The target is a NIPSNAP domain-containing protein from Gammaproteobacteria.

Target sequence: MKQLRIYTLKDKNTAETYFHHHWPKHLISLPKFGIFINNVYLGTDDQASQVIAIVTLPDGCDPHALNQEYMRSEEFKADMEGFDISGIIRVEEISLETTLF

Starting nanobody binder, numbered sequentially along the chain: QVQLVESGGGSVQAGGSLRLSCAASGNTDTILLVGWFRQAPGKEREGVAALFIPLDKTYYADSVKGRFTVSLDNAKNTVYLQMNSLKPEDTALYYCAANDDWRLIPLLSTETYNYWGQGTQVTVSA

Modelled complex:
């Protein structure tokens, strides 16, 4: 199952920090939980405070339970070392059925 | 489901201290965030402090930084708010709140929290 995830950060600098310093760690840690990362983007212009990811979850998973398992893990703790979590002001997820090509 | 019960409120003179307790029961393993809120008469409920459990990180409103401390006792499923150097402006009904949804992360916003206690009164006299 694919999801579009939109992380809205408090400002552009926080989004750049999350994208450049913390998301590379997620690229290593998330696959250990069966989460494949299709792409991660840093927004621009009016969306410069956003980080956007496309991920693929295991078939038949409960996404909420899986993300809670990850967030309670030592991998998540290590990934987020030095990052101020209060800088994430909203996380949205959109379930995706299929691709055009 | 999660239930939250606050205790420890009371009356104290300015400069005094109180410790509030928030006992959690039910599916407490799902909780990611615990917050303390307060509401003075005629005012909106405001965030005071929060604990983000996965990172063991605490956050405070500017008005209480250095005076209030949040802590967790995992063995008792209880979160505490230690309130020192109390001022008359701290007089309010204090609420404990919890969040188990990874997608809702303004730490001091009421919208982030989906479980609430009934509150405990704190009164600080001049």
């Amino acid at each position: 199952m694919k999801q579009l995830r939109i992380y809205t950060l408090k400002d552009k600098n926080t989004a750049e920090t999350y994208f450049h310093h913390h998301w590379p760690k997620h690229l290593i840690s998330l696959p250990k939980f069966g989460i494949f990362i299709n792409n991660v983007y840093l927004g621009t212009d009016d969306q410069a405070s956003q980080v956007i990811a496309i991920v693929t979850l295991p078939d038949g998973c409960d996404p909420h339970a899986l993300n809670q398992e990850y967030m309670r893990s030592e991998e998540f703790k290590a990934d987020m070392e030095g990052f101020d979590i209060s800088g994430i002001i909203r996380v949205e997820e959109i379930s995706l059925e299929t691709t055009l090509f | 489901q999660v239930q939250l019960v606050e205790s420890g409120g009371g009356s104290v003179q300015a400069g005094g201290s109180l410790r509030l307790s928030c006992a959690a029961s039910g599916n407490t393993d799902t909780i990611l965030l615990v917050g303390w809120f307060r509401q003075a008469p005629g005012k909106e409920r405001e965030g005071v402090a929060a604990l983000f459990i996965p990172l063991d990180k605490t956050y405070y409103a500017d008005s209480v930084k250095g005076r209030f401390t949040v802590s967790l006792d995992n063995a008792k499923n209880t979160v505490y708010l230690q309130m020192n150097s109390l001022k008359p402006e701290d007089t309010a009904l204090y609420y404990c709140a919890a969040n188990d949804d990874w997608r809702l992360i303004p730490l001091l916003s009421t919208e982030t929290y989906n479980y609430w206690g009934q509150g405990t009164q704190v009164t600080v006299s001049a």

All structures and binding effects here are model predictions, and experiments might show something different.

Problem 1. Binder T30, in CDR1, hydrogen-bonds through its backbone to target Q68, while binder I105, in CDR3, rests against target I88. Do T30S and I105L together give a predicted gain in affinity?

Solution. No, predicted affinity is about unchanged, so the starting design remains the parent sequence, on which new substitutions are made. S30 keeps the backbone bond, and L105 lies against target R90 instead. Both substitutions preserve the side chain's general chemistry, which may explain why they are tolerated.

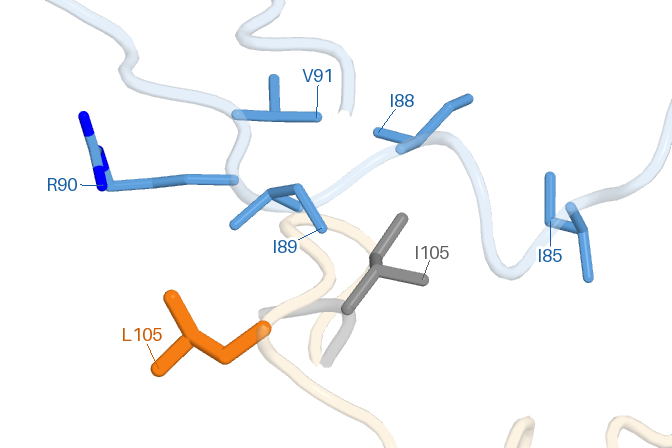
I105L near target I88, I89 and R90, with the old side chain gray, the new one orange and target residues blue. Each close-up shows one of several predicted models, with close polar atoms joined by dashes; some don't hold up in repeat predictions, and the text doesn't count them.

Problem 2. Binder F52, in CDR2, sits against target M71, F76 and I85, and binder P106, in CDR3, touches target I89. What would you expect from F52I with P106A?

Solution. Expect much weaker binding; the parent sequence stays. The variant cannot be placed reliably on the target, so its contacts are unknown. Removing an aromatic ring from a hydrophobic patch or loosening a proline-stiffened loop could each be responsible.

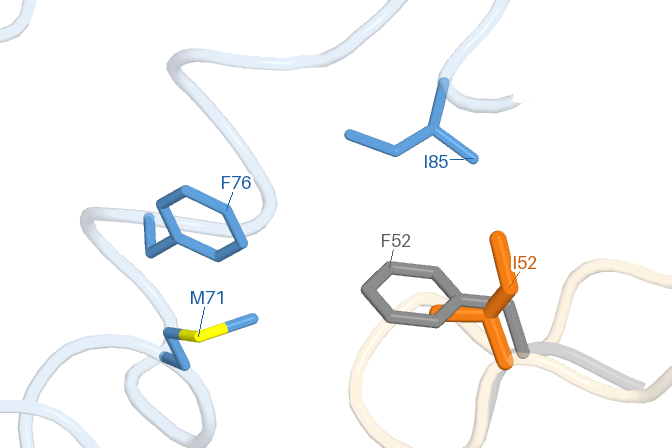
F52I beside target M71, F76 and I85.

Problem 3. Binder K57, in CDR2, has no stable contact, whereas binder W102, in CDR3, spans target R5, H64, N67, M71 and V91. Suppose K57Q and W102L are swapped in. Is that a predicted upgrade for binding?

Solution. Yes, a predicted upgrade, and both enter the parent sequence. Q57 hydrogen-bonds to the backbone of target F83 and I85, while L102 retains only target M71. Binder T30 trades its bond to target Q68 for packing, and binder R103 stops packing against target E93. The glutamine's new bonds may outweigh the lost contacts, or leucine may fit more easily; this round cannot separate the two.

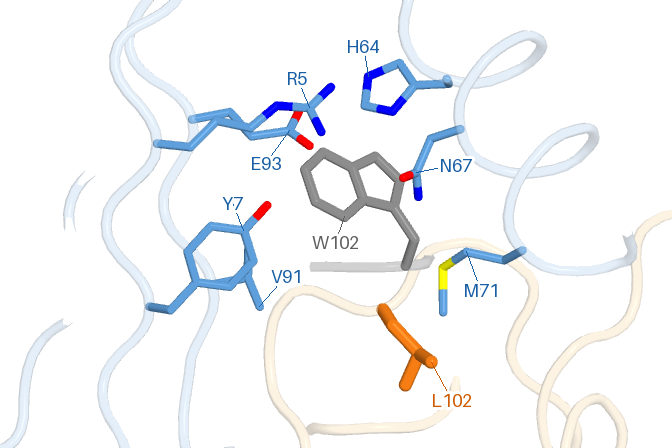
W102L among target R5, H64, N67, M71 and V91.

Problem 4. Binder P106 now only grazes target I89. Is predicted binding diminished in the P106I variant?

Solution. No, predicted binding is enhanced, and P106I is carried forward. I106 settles against target I89, probably because its branched hydrocarbon reaches a surface that the compact proline ring scarcely covers. In CDR1, binder T30 returns from packing to backbone bonding with target Q68, and binder L32 loses contact with target R72.

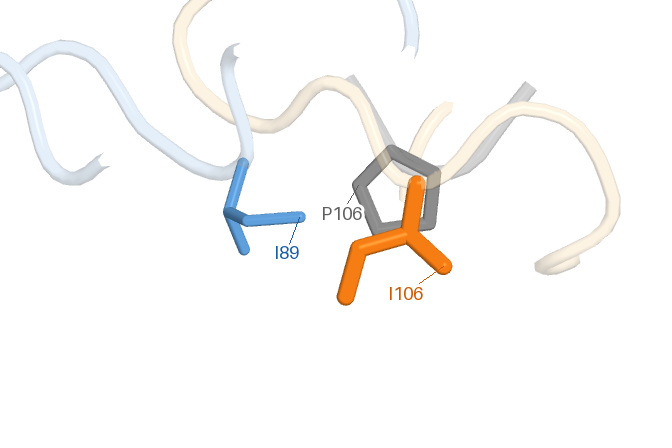
P106I next to target I89.

Problem 5. Binder L107, in CDR3, leans on target S86. Can you tell whether L107Y makes the nanobody a weaker predicted binder?

Solution. Yes, it is predicted to be much weaker, so leucine stays. Y107 contacts target I85 and S86, and binder L55 also reaches target I85. These added contacts do not explain the loss, although the larger, more polar ring may be hard to accommodate.

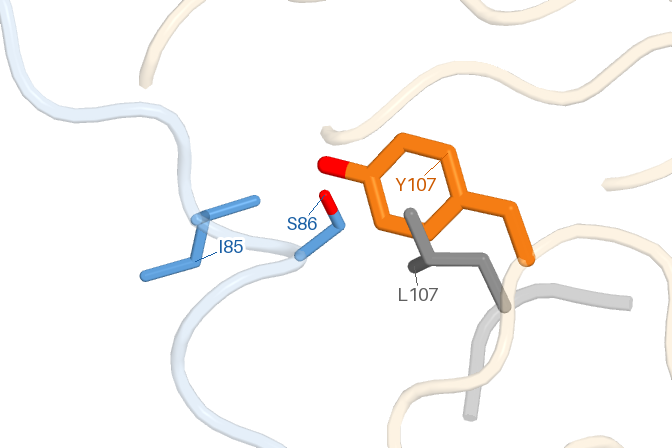
L107Y beside target I85 and S86.

Problem 6. Binder L32, in CDR1, touches target Q68 and M71. Binder I105 meets target I88 and shares a backbone hydrogen bond with target I89. True or false: L32Y with I105L strengthens predicted binding.

Solution. True, predicted binding improves, and both join the parent sequence. Y32 keeps the leucine's contacts and adds a hydrogen bond to target N67, while L105 preserves the isoleucine's interactions. Binder L55 gains target I85, binder F52 leaves target F76, and binder T30 and D100 lose backbone bonds to target Q68. Tyrosine's ring and hydroxyl plausibly suit this partly polar helix face, but neither substitution is tested alone.

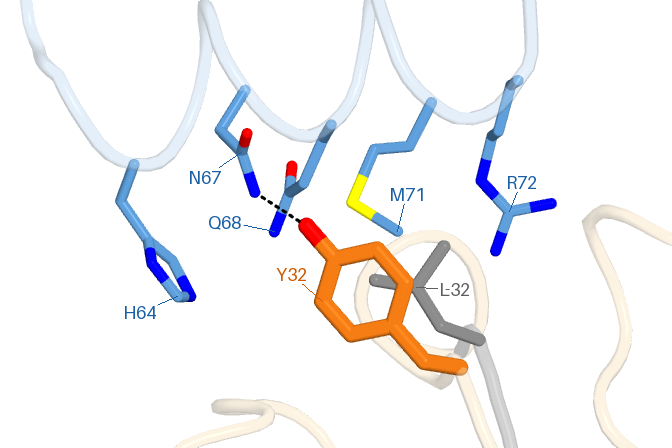
L32Y near target N67, Q68 and M71.

Problem 7. Binder I106 rests on target I89. Is I106W a predicted gain-of-affinity substitution?

Solution. No, it sharply reduces predicted affinity and is dropped. W106 still meets target I89, and binder L104 picks up target R90, so the contacts alone give no explanation. Since isoleucine outperforms both proline and tryptophan, the position seems to suit a medium-sized aliphatic side chain.

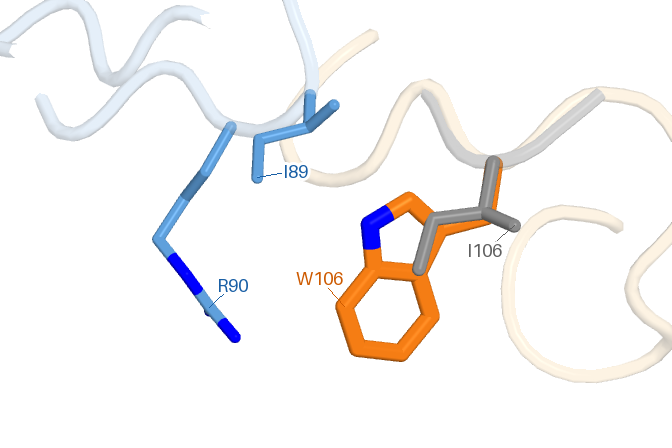
I106W beside target I89 and R90.

Problem 8. Binder Q57 bonds to the backbone of target F83 and I85 and also packs against the latter. Binder L104, in CDR3, skims target I89 and R90. What would you expect if Q57V and L104R were applied?

Solution. Expect far weaker binding; neither is kept. V57 only brushes target I85, and R104 only brushes target I89. The backbone bond with target V91 shifts from binder R103 to L102. Valine has no side-chain amide to replace the glutamine's bonds, a likely cost, though a new positive charge near target R90 could also hurt.

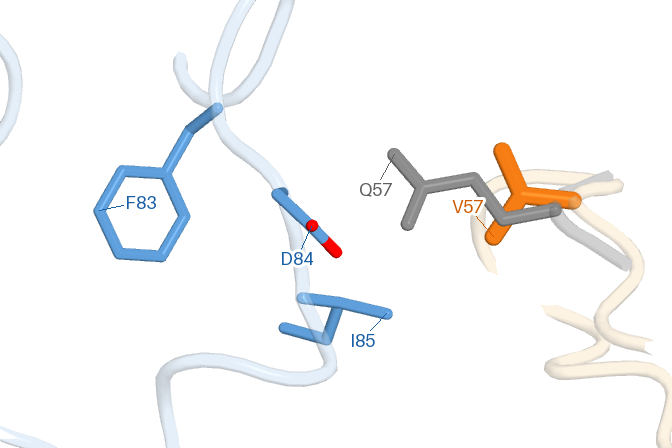
Q57V alongside target F83, D84 and I85.

Problem 9. Binder D29, in CDR1, hydrogen-bonds through its backbone to target R72. Suppose D29R is introduced. Would predicted binding get an upgrade?

Solution. No, the prediction is more of a wash, and D29 stays. R29 makes the same bond. Reversing a charge near an arginine might seem costly, but this contact uses the main chain, so the side chain probably matters little.

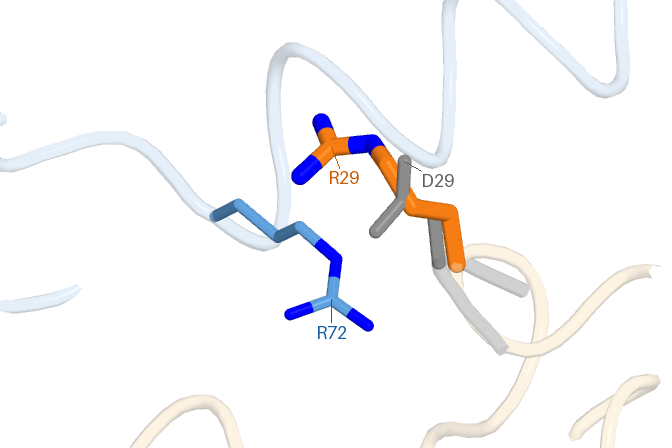
D29R near target R72.

Problem 10. Binder I31, in CDR1, has no persistent contact, while binder P54, in CDR2, nestles against target M71 and F76. Is modelled binding diminished by I31W with P54Y?

Solution. Yes, modelled binding is greatly diminished, and the parent sequence stands. W31 finds no lasting partner. Y54 touches target M71 and R72 but not F76, and binder T30 regains its backbone bond to target Q68. Losing proline's compact fit and loop constraint is a plausible cause, although tryptophan could also disturb CDR1.

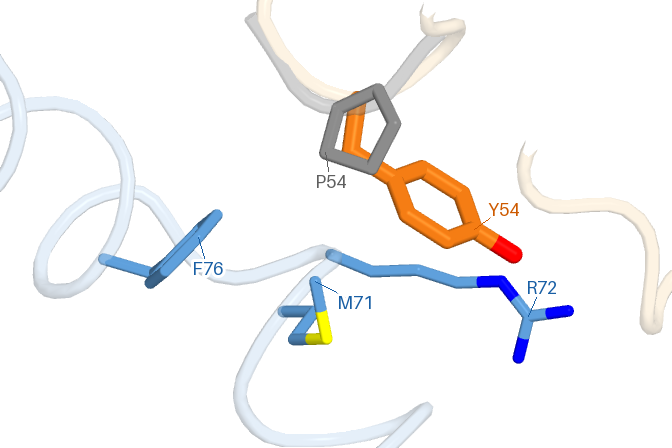
P54Y beside target M71, R72 and F76.

Problem 11. In the binder's CDR2, I53 makes no consistent contact, and L55 lies among target F76, K77, M80 and I85. Might I53V with L55A make a weaker predicted binder?

Solution. Yes, a far weaker one is predicted, and the pair is discarded. No dependable bound arrangement emerges. Alanine is probably too short to fill the leucine's hydrophobic site, but an effect of V53 on loop shape cannot be excluded.

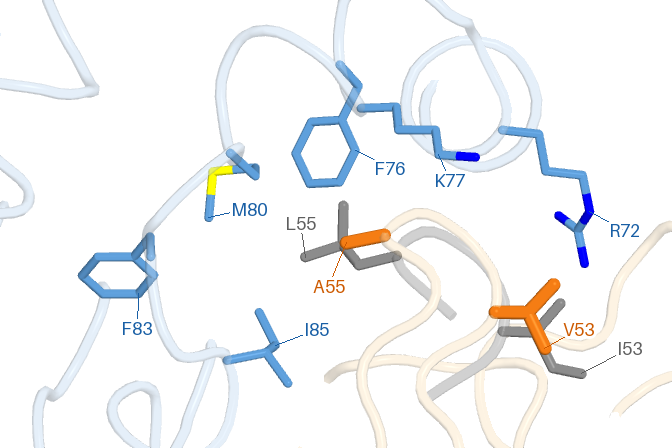
L55A and I53V near target F76, K77, M80 and I85.

Problem 12. Binder F52 touches target I85, which binder L55 also contacts along with target F76, K77 and M80. True or false: F52W with L55F strengthens computed binding.

Solution. False; computed binding gets much weaker, so neither is retained. The modelled complex is too uncertain to assign contacts. Enlarging two side chains that share a patch may overcrowd it, even though both remain hydrophobic.

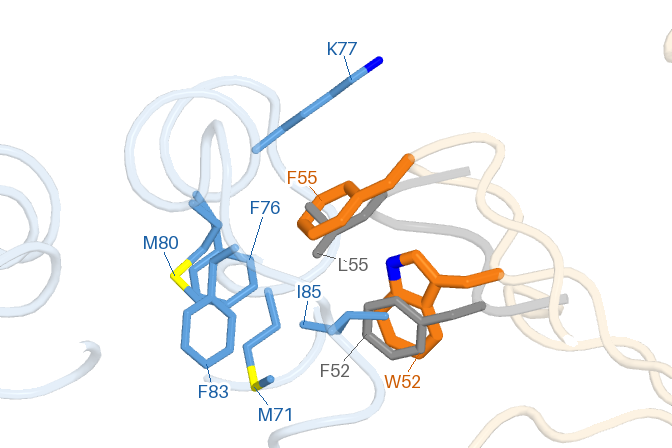
L55F and F52W among target M71, F76, M80 and I85.

Problem 13. Binder T30 rests against target Q68, and binder L55 covers target F76, K77, M80 and I85. Do T30A and L55S bring a predicted gain in affinity?

Solution. No, predicted affinity falls steeply, and the parent sequence is unchanged. A30 makes only glancing contact with target Q68 and R72, and S55 has no stable partner, although binder L102 gains a backbone bond with target V91. Small, polar serine probably leaves the hydrophobic patch uncovered, but T30A may share the blame.

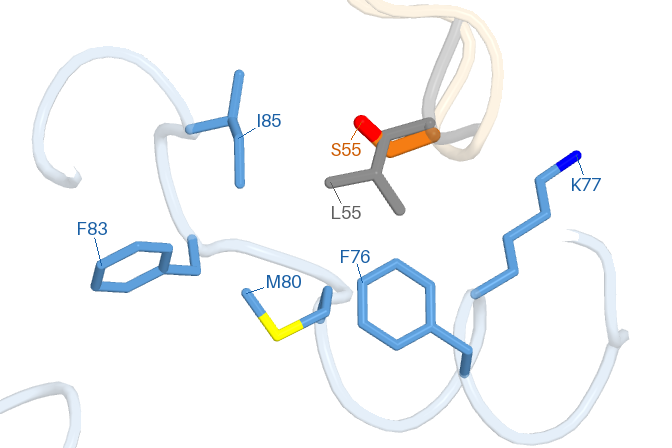
L55S beside target F76, K77, M80 and I85.

Problem 14. Binder L102 touches target M71, and its CDR3 neighbor R103 pairs backbone to backbone with target V91. What would you expect from L102F with R103K?

Solution. Expect roughly unchanged binding; the pair is not adopted. F102 reaches target I85 and V91 as well as M71, and K103 keeps the backbone bond, which needs no particular side chain. Binder D29 loses its bond to target R72. Gains and losses may cancel, or extra packing at position 102 may be worth little, as round 3 also suggests.

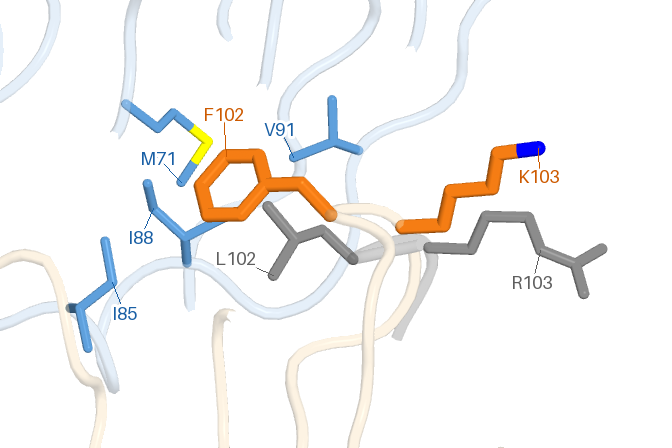
L102F and R103K near target M71, I85 and V91.

Problem 15. Binder Y59, in CDR2, lies along target D84, I85 and S86, hydrogen-bonding to D84 and the I85 backbone. Suppose Y59L is swapped in. Is that a predicted upgrade?

Solution. No, predicted binding is about level, and Y59 stays. L59 loses the hydrogen bonds and merely grazes target S86. The contacts do not explain why this costs so little; perhaps the tyrosine's bonds are scarcely better than those it would make with water.

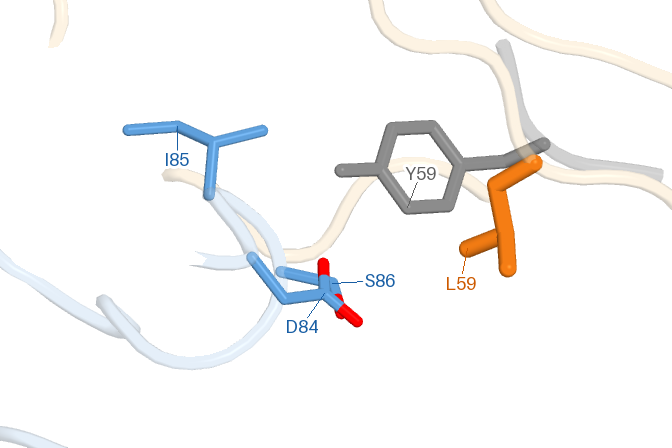
Y59L alongside target D84, I85 and S86.

Problem 16. Binder L55 fits against target F76, K77, M80 and I85. Is predicted binding diminished in the L55I variant?

Solution. Yes, predicted binding is diminished, and leucine is retained. I55 keeps target F76, K77 and M80 but loses I85. The two side chains are equal in size and similarly hydrophobic, so shape is the likely difference: isoleucine branches nearer the backbone and seems to cover the patch less fully.

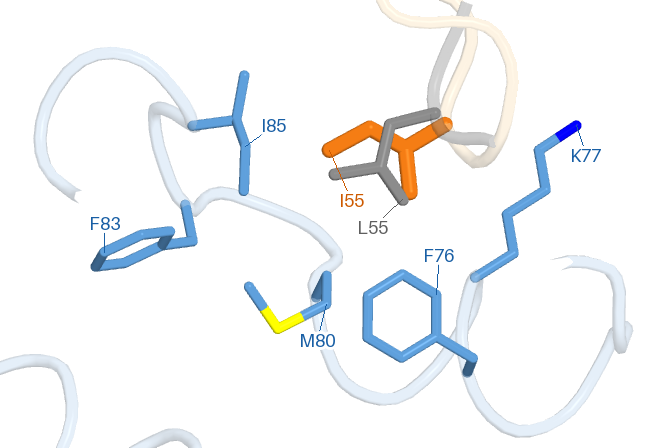
L55I among target F76, K77, M80 and I85.

Problem 17. Binder Y32 bonds to target N67 and lies against target Q68 and M71, while binder L107 touches target S86. Would you say Y32Q with L107Y makes a weaker predicted binder?

Solution. Yes, much weaker by prediction, and neither is kept. Q32 retains only target M71. Y107 contacts target I85 and S86 and bonds to the I85 backbone, while binder Y59 loses its own bond there. L107Y alone is strongly unfavorable in round 5 and may suffice here, leaving the cost of Y32Q uncertain.

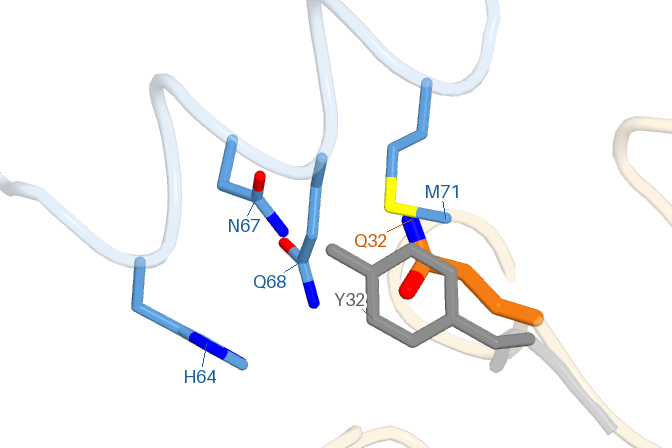
Y32Q near target N67, Q68 and M71.

The best design is the parent sequence established in round 6. It carries L32Y, K57Q, W102L, I105L and P106I, has a confidently modelled interface, and is predicted to bind far better than the starting nanobody.

Final sequence: QVQLVESGGGSVQAGGSLRLSCAASGNTDTIYLVGWFRQAPGKEREGVAALFIPLDQTYYADSVKGRFTVSLDNAKNTVYLQMNSLKPEDTALYYCAANDDLRLLILLSTETYNYWGQGTQVTVSA

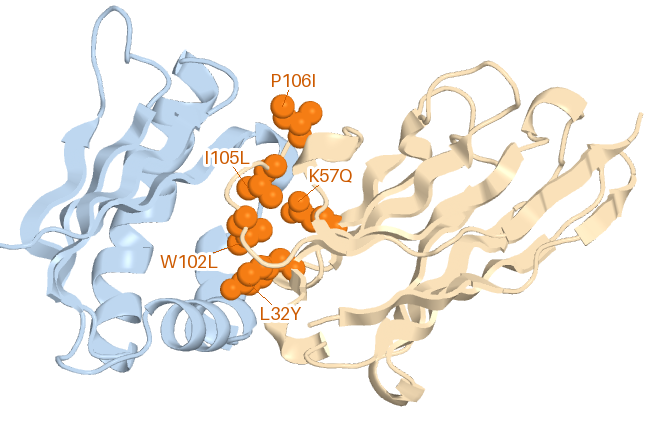
The final complex, with the target pale blue, the binder pale orange and side chains that differ from the start as orange spheres.

The predictions favor a binder whose CDR2 fits closely over the hydrophobic surface of target M71, F76, M80 and I85. Leucine at binder 55 is the clearest preference, since even isoleucine does worse. Binder F52 and P54 appear worth keeping, as do a glutamine at 57 that bonds to the target backbone and, in CDR1, a tyrosine at 32 that reaches target N67, though all of these rest on paired substitutions.

In CDR3, the favored design pairs the backbones of binder 103 and 105 with target V91 and I89, and places medium-sized aliphatic side chains around them: leucine at 102, 105 and 107, and isoleucine at 106. Position 102 also tolerates phenylalanine alongside R103K, and binder positions 29 and 59 accept the replacements tried with little predicted effect.

The predictions disfavor tryptophan at binder 106, tyrosine at 107, and every tested variant that shrinks, enlarges or reshapes L55. On this target, they appear to reward side chains that fit more than side chains that simply touch more residues.